# A nanobody against a DUF86 domain-containing protein

The nanobody covers a mostly helical surface of its target, a DUF86 domain-containing protein, where a hydrophobic patch lies among arginines and acidic side chains.

Target sequence: MLDRERILTTIDELEGYQRELVQIAPGSIDEYQRIEKKRACERLLQISIETVIDISFLLVKGLRLGLPAEEDDLFEKLVGAGIISQSTKETAKRMKGFRNILVHRYGDIDDGIVYEMATERREDFEAFKKEVLEELSEEDAPVKRRRM

Starting nanobody: QVQLVETGGGLVQPGGSLRLSCTASGFTLGKYSMNWVRQAPGKGLEWLSGILAGETITYYADSVKGRFTISRDNAKNTLYLQMNSLQPDDTAVYFCAKTFPWPLYIGDLDAIDIWGQGTQVTVSS

All structures and binding changes here come from a model's assessment of each interface, not from measurement. Residues are numbered sequentially along each chain, without an antibody numbering scheme.

The nanobody's CDR3 covers the hydrophobic patch around target M95, F98 and M117. CDR2 lies along target D110 to E116, and CDR1 reaches target R121 and E123. Each variant mutates the current lead, initially the starting nanobody, and is compared with it.

Variant 1. Y59->F removes the hydroxyl from a CDR2 tyrosine that rests against target D110 and hydrogen-bonds to it. Predicted affinity falls sharply. The ring still meets D110, so the lost hydrogen bond is the likely cause.

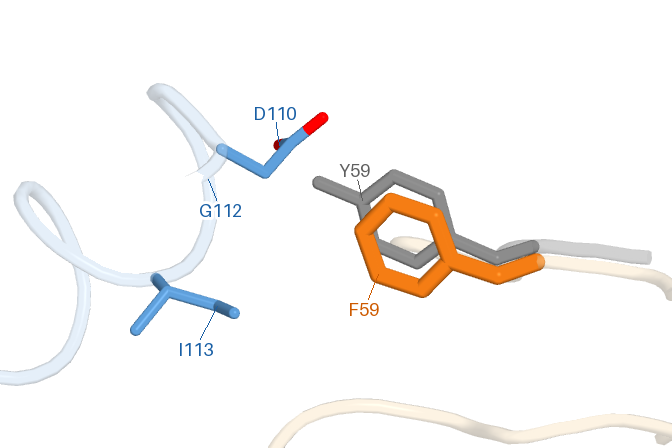
Y59->F beside target D110, G112 and I113, with the old side chain gray, the new one orange and target residues blue. Dashes in these pictures mark polar contacts in a single prediction; only those that persist from model to model count as bonds in the text.

Variant 2. K31->F replaces a CDR1 lysine that forms a salt bridge with target E123 and a backbone hydrogen bond with target R121. The variant is predicted to bind far worse. It cannot be placed reliably on the target, but phenylalanine has no charge to pair with E123, which may contribute.

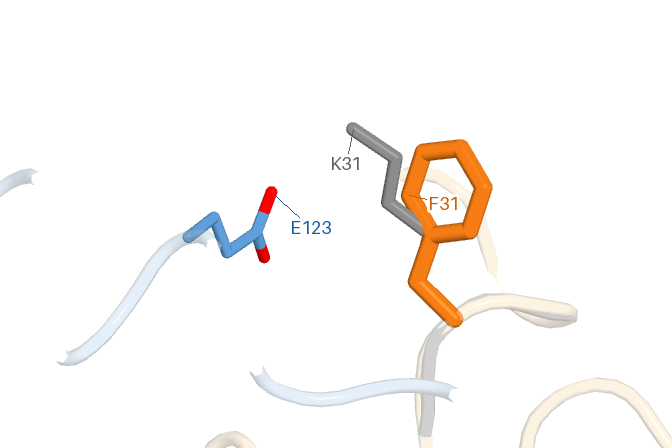
K31->F near target E123, with the variant laid onto the current lead's pose.

Variant 3. G54->A adds a methyl group in CDR2, where glycine only grazes target E120. The modelled interaction gets much stronger, and this becomes the current lead. Alanine sits against target Y115 and E116 and makes a backbone hydrogen bond with E116. It probably fills a small gap and steadies the loop.

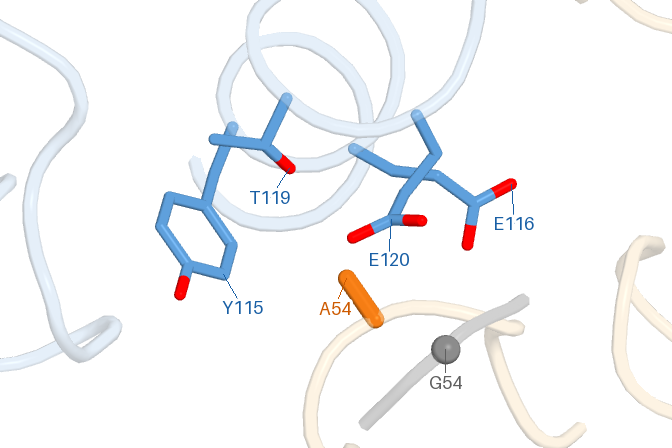
G54->A with target Y115, E116, T119 and E120.

Variant 4. K31->N and Y59->N change residues that hydrogen-bond with target R121 and D110, respectively. The pair is predicted to impair binding severely. Each asparagine hardly reaches its partner, suggesting that a short polar group cannot stand in, though the two effects cannot be separated.

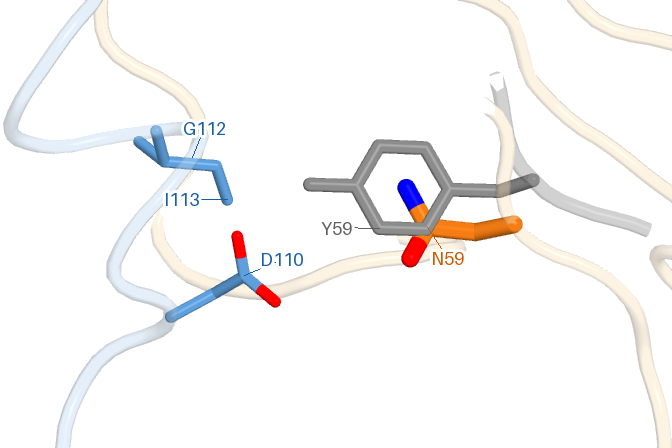
Y59->N with target D110, G112 and I113.

Variant 5. L52->R puts a positive charge in CDR2, where leucine lies against target G112. Predicted affinity falls. Arginine forms a salt bridge with target E116 but leaves G112, so the charge pair apparently does not make up for leucine's fit.

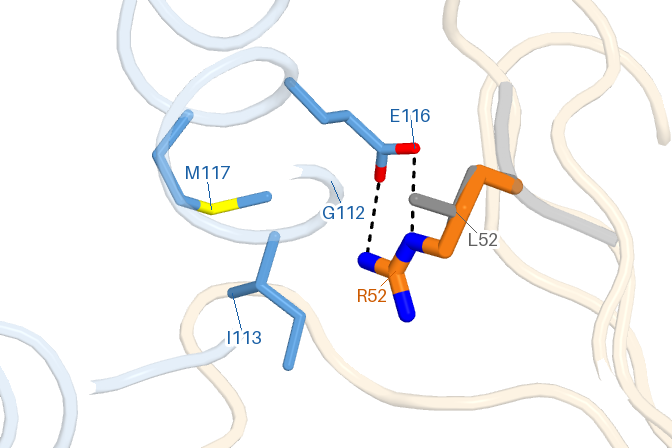
L52->R with target G112, I113, E116 and M117.

Variant 6. Y32->W enlarges a CDR1 ring that only brushes target R121 and E123. The modelled interaction gets much weaker. No dependable binding geometry emerges, so the contacts cannot explain the loss.

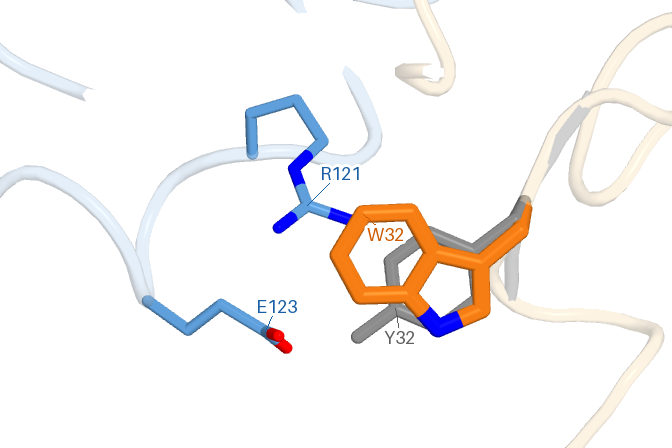
Y32->W near target R121 and E123, with the variant superimposed on the current lead's pose.

Variant 7. S33->A removes a CDR1 hydroxyl bonded to target E116, while F100->P replaces a CDR3 ring resting on target R94. The variant is predicted to bind better and becomes the current lead. Alanine scarcely meets E116, proline keeps the R94 contact, and binder P101 gains a backbone hydrogen bond with R94. Proline may hold CDR3 in a favorable shape, but neither mutation is tested alone.

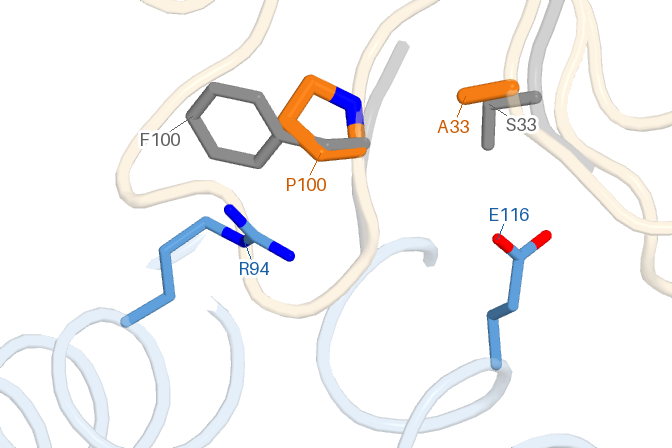
F100->P and S33->A with target R94 and E116.

Variant 8. E55->G removes a CDR2 side chain that touches target S28 and I29 and hydrogen-bonds to the I29 backbone. It comes with I106->P in CDR3, at a contact with target D110 and I113. Predicted affinity is about level, and neither mutation is kept. Proline preserves both contacts, while glycine makes no lasting ones and binder A54 loses its packing. New contacts from binder L52 and I57 may compensate.

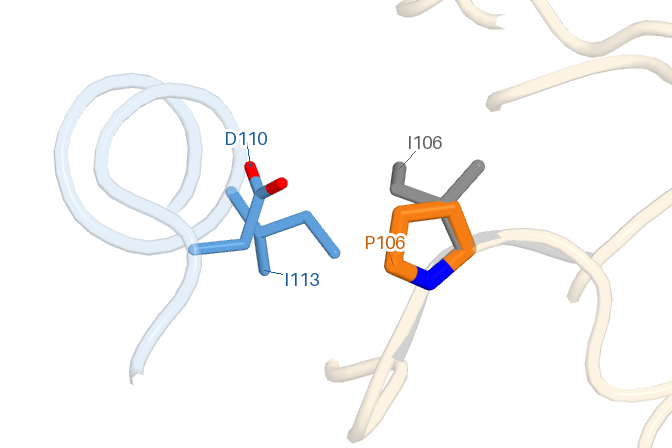
I106->P with target D110 and I113.

Variant 9. L52->N changes the leucine on target G112, and P101->G changes a proline that bonds with target R94 and leans on R121. The modelled interaction gets weaker. Asparagine turns to target E116 and E120, hydrogen-bonding to the latter, while glycine makes only faint contact. Rearranged CDR2 bonds or a looser CDR3 could be responsible.

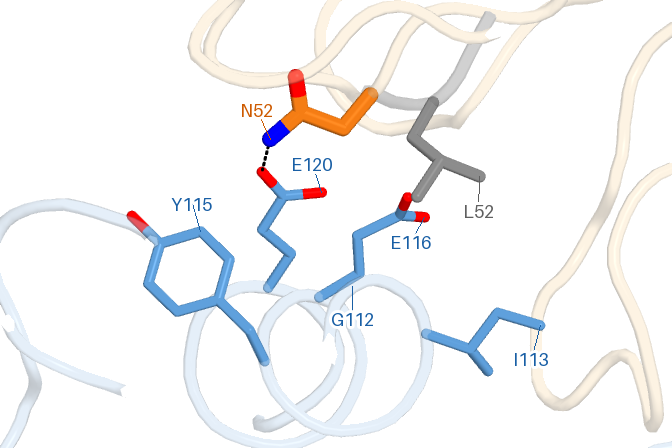
L52->N with target G112, I113, Y115, E116 and E120.

Variant 10. Y32->V shrinks a residue that skims target R121, while L52->W enlarges the one on target G112. Together they are predicted to impair binding. Valine has no stable contact, tryptophan lies on target I113 and E116, and binder K31 loses its bond with R121. The indole may be too bulky for leucine's place, although either mutation could matter.

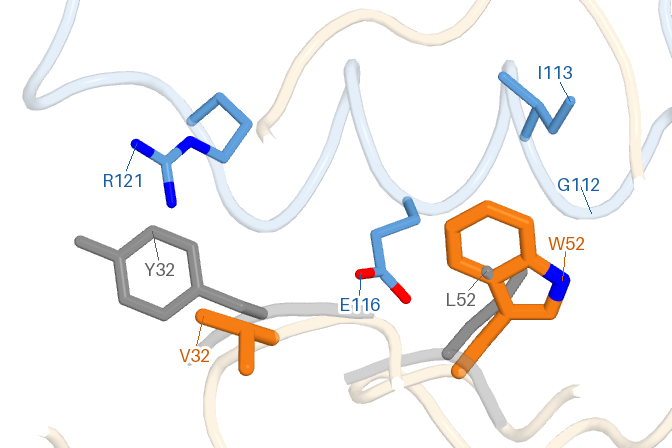
L52->W and Y32->V with target G112, I113, E116 and R121.

Variant 11. W102->I replaces the CDR3 tryptophan that nestles among target L45, I49, R94, M95, F98, M117, R121 and F125 and hydrogen-bonds to D124. Predicted affinity falls. Isoleucine meets target T91, R94, M95 and M117 and makes a backbone hydrogen bond with R94. It seems too small to span the patch, and its side chain cannot bond to D124.

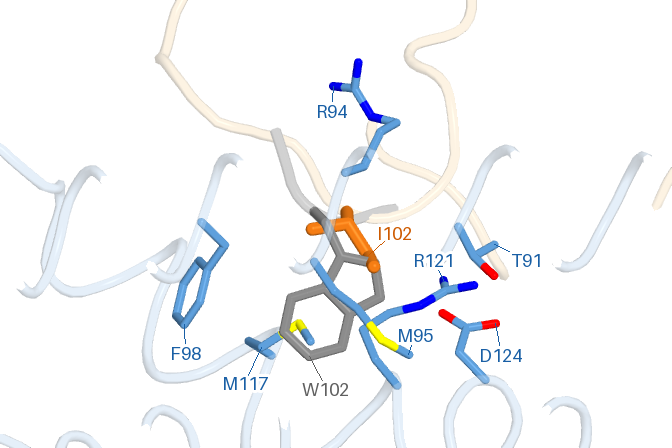
W102->I with target T91, R94, M95, F98, M117, R121 and D124.

Variant 12. L52->V and E55->D shorten the CDR2 side chains that meet target G112 and target S28 and I29, respectively. The variant is predicted to bind much worse. Valine only grazes target E116, aspartate keeps the bond to the I29 backbone without the packing, and binder A54 loses its bond with E116. Even conservative changes appear able to spoil this loop's fit.

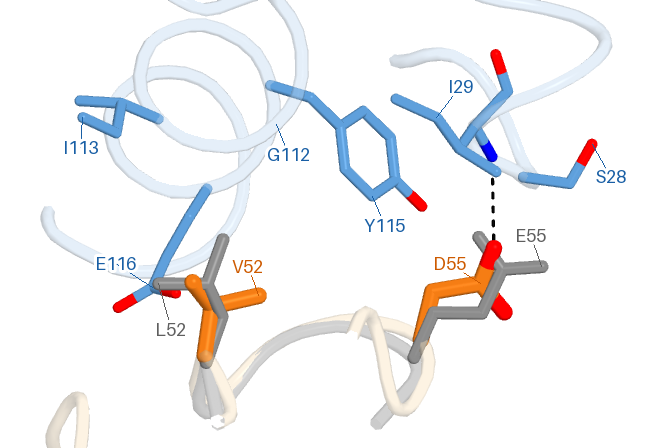
E55->D and L52->V with target S28, I29, G112, I113, Y115 and E116.

Variant 13. I57->F enlarges a CDR2 contact with target I29 and Y115, while W102->S removes the indole from the hydrophobic patch. Predicted affinity drops steeply. Phenylalanine adds target D111 and G112 to its contacts, but serine hardly engages and the nanobody shifts position. Emptying the patch is the likelier cause, given variant 11.

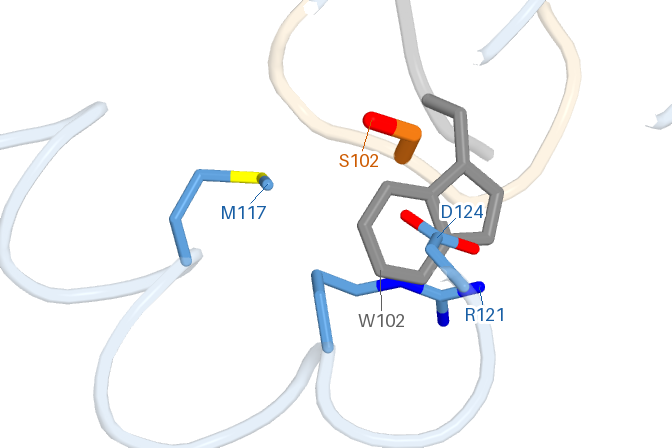
W102->S near target M117, R121 and D124, with the old binder laid onto the new pose.

Variant 14. Y32->N replaces the CDR1 ring that lightly touches target R121. The modelled interaction is essentially unchanged, and the current lead stays. Asparagine finds no steady partner and binder K31 loses its bond with R121, suggesting that neither the ring nor that bond contributes much.

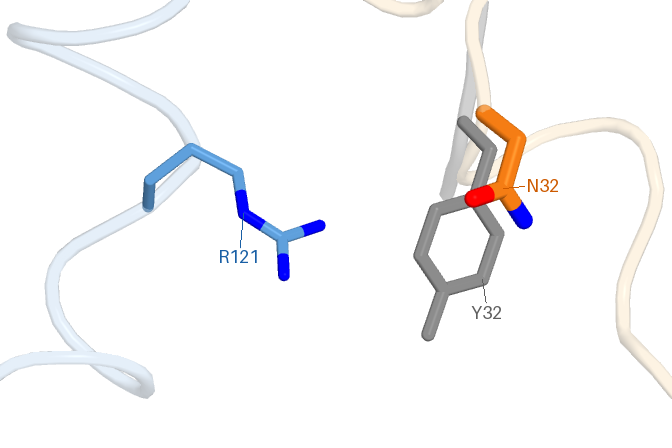
Y32->N with target R121.

Variant 15. E55->R reverses the charge beside target S28 and I29, and P100->L replaces the proline on target R94. The variant is predicted to bind worse. Arginine instead bonds to the backbone of target G27 and lies against Y115, while leucine still meets R94. Losing the I29 contact or proline's rigidity could explain the result.

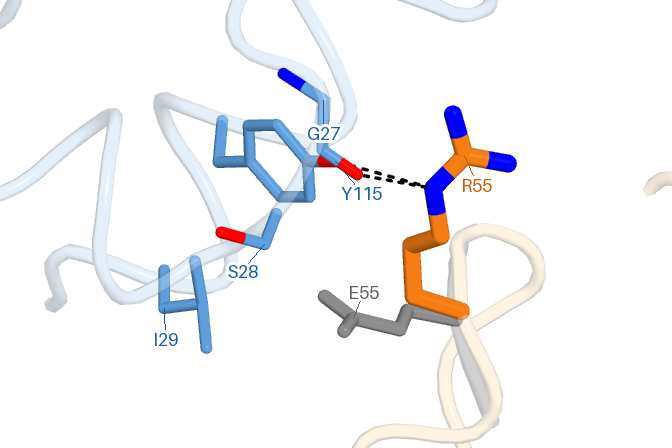
E55->R with target G27, S28, I29 and Y115.

Variant 16. L52->I moves the branch point of the side chain on target G112. The modelled interaction weakens. Isoleucine keeps G112 and adds target E116, but binder A54 loses its backbone hydrogen bond with E116, as in the valine-containing variant. Branching near the backbone may nudge CDR2 out of line.

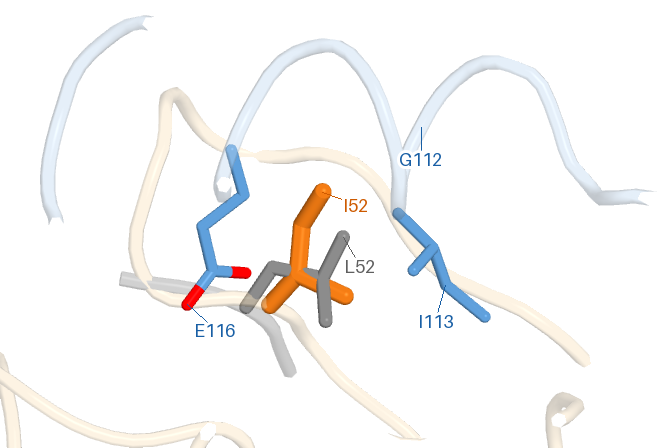
L52->I with target G112, I113 and E116.

Variant 17. Y105->M replaces a CDR3 ring in marginal contact with target I113. Predicted affinity holds about steady, and the mutation is not kept. Methionine is just as peripheral, which probably explains the tolerance.

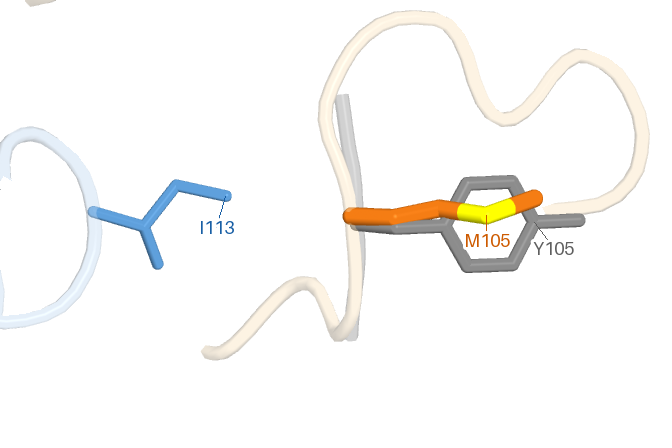
Y105->M with target I113.

The best design overall is variant 7, which carries S33->A, G54->A and F100->P. Its interface is modelled with confidence, and it is predicted to bind far better than the starting nanobody.

Final nanobody: QVQLVETGGGLVQPGGSLRLSCTASGFTLGKYAMNWVRQAPGKGLEWLSGILAAETITYYADSVKGRFTISRDNAKNTLYLQMNSLQPDDTAVYFCAKTPPWPLYIGDLDAIDIWGQGTQVTVSS

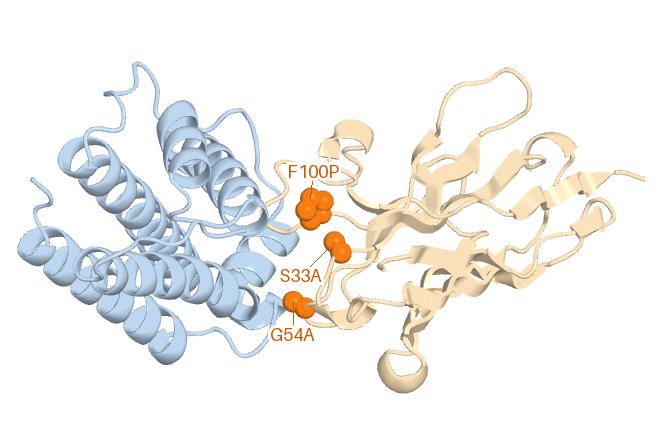
The final complex, with the target pale blue, the binder pale orange and side chains that differ from the start as orange spheres.

The predictions favor a binder anchored by W102, which spans the target's hydrophobic patch and bonds to target D124. Beside it they favor prolines at 100 and 101, together with alanine at 33 in CDR1, although the evidence for these three comes only from paired mutations.

In CDR2, the predictions favor alanine over glycine at 54, leucine at 52 against target G112, and tyrosine at 59 with its hydroxyl on target D110. In CDR1, lysine at 31 appears to suit target E123.

Binder position 105 tolerates methionine, 32 tolerates asparagine but not tryptophan, and glycine at 55 with proline at 106 is neutral as a pair. To preserve predicted affinity, avoid shrinking W102, removing the Y59 hydroxyl or the K31 charge, and replacing L52, where every variant tried fares worse, even one with a side chain of the same size.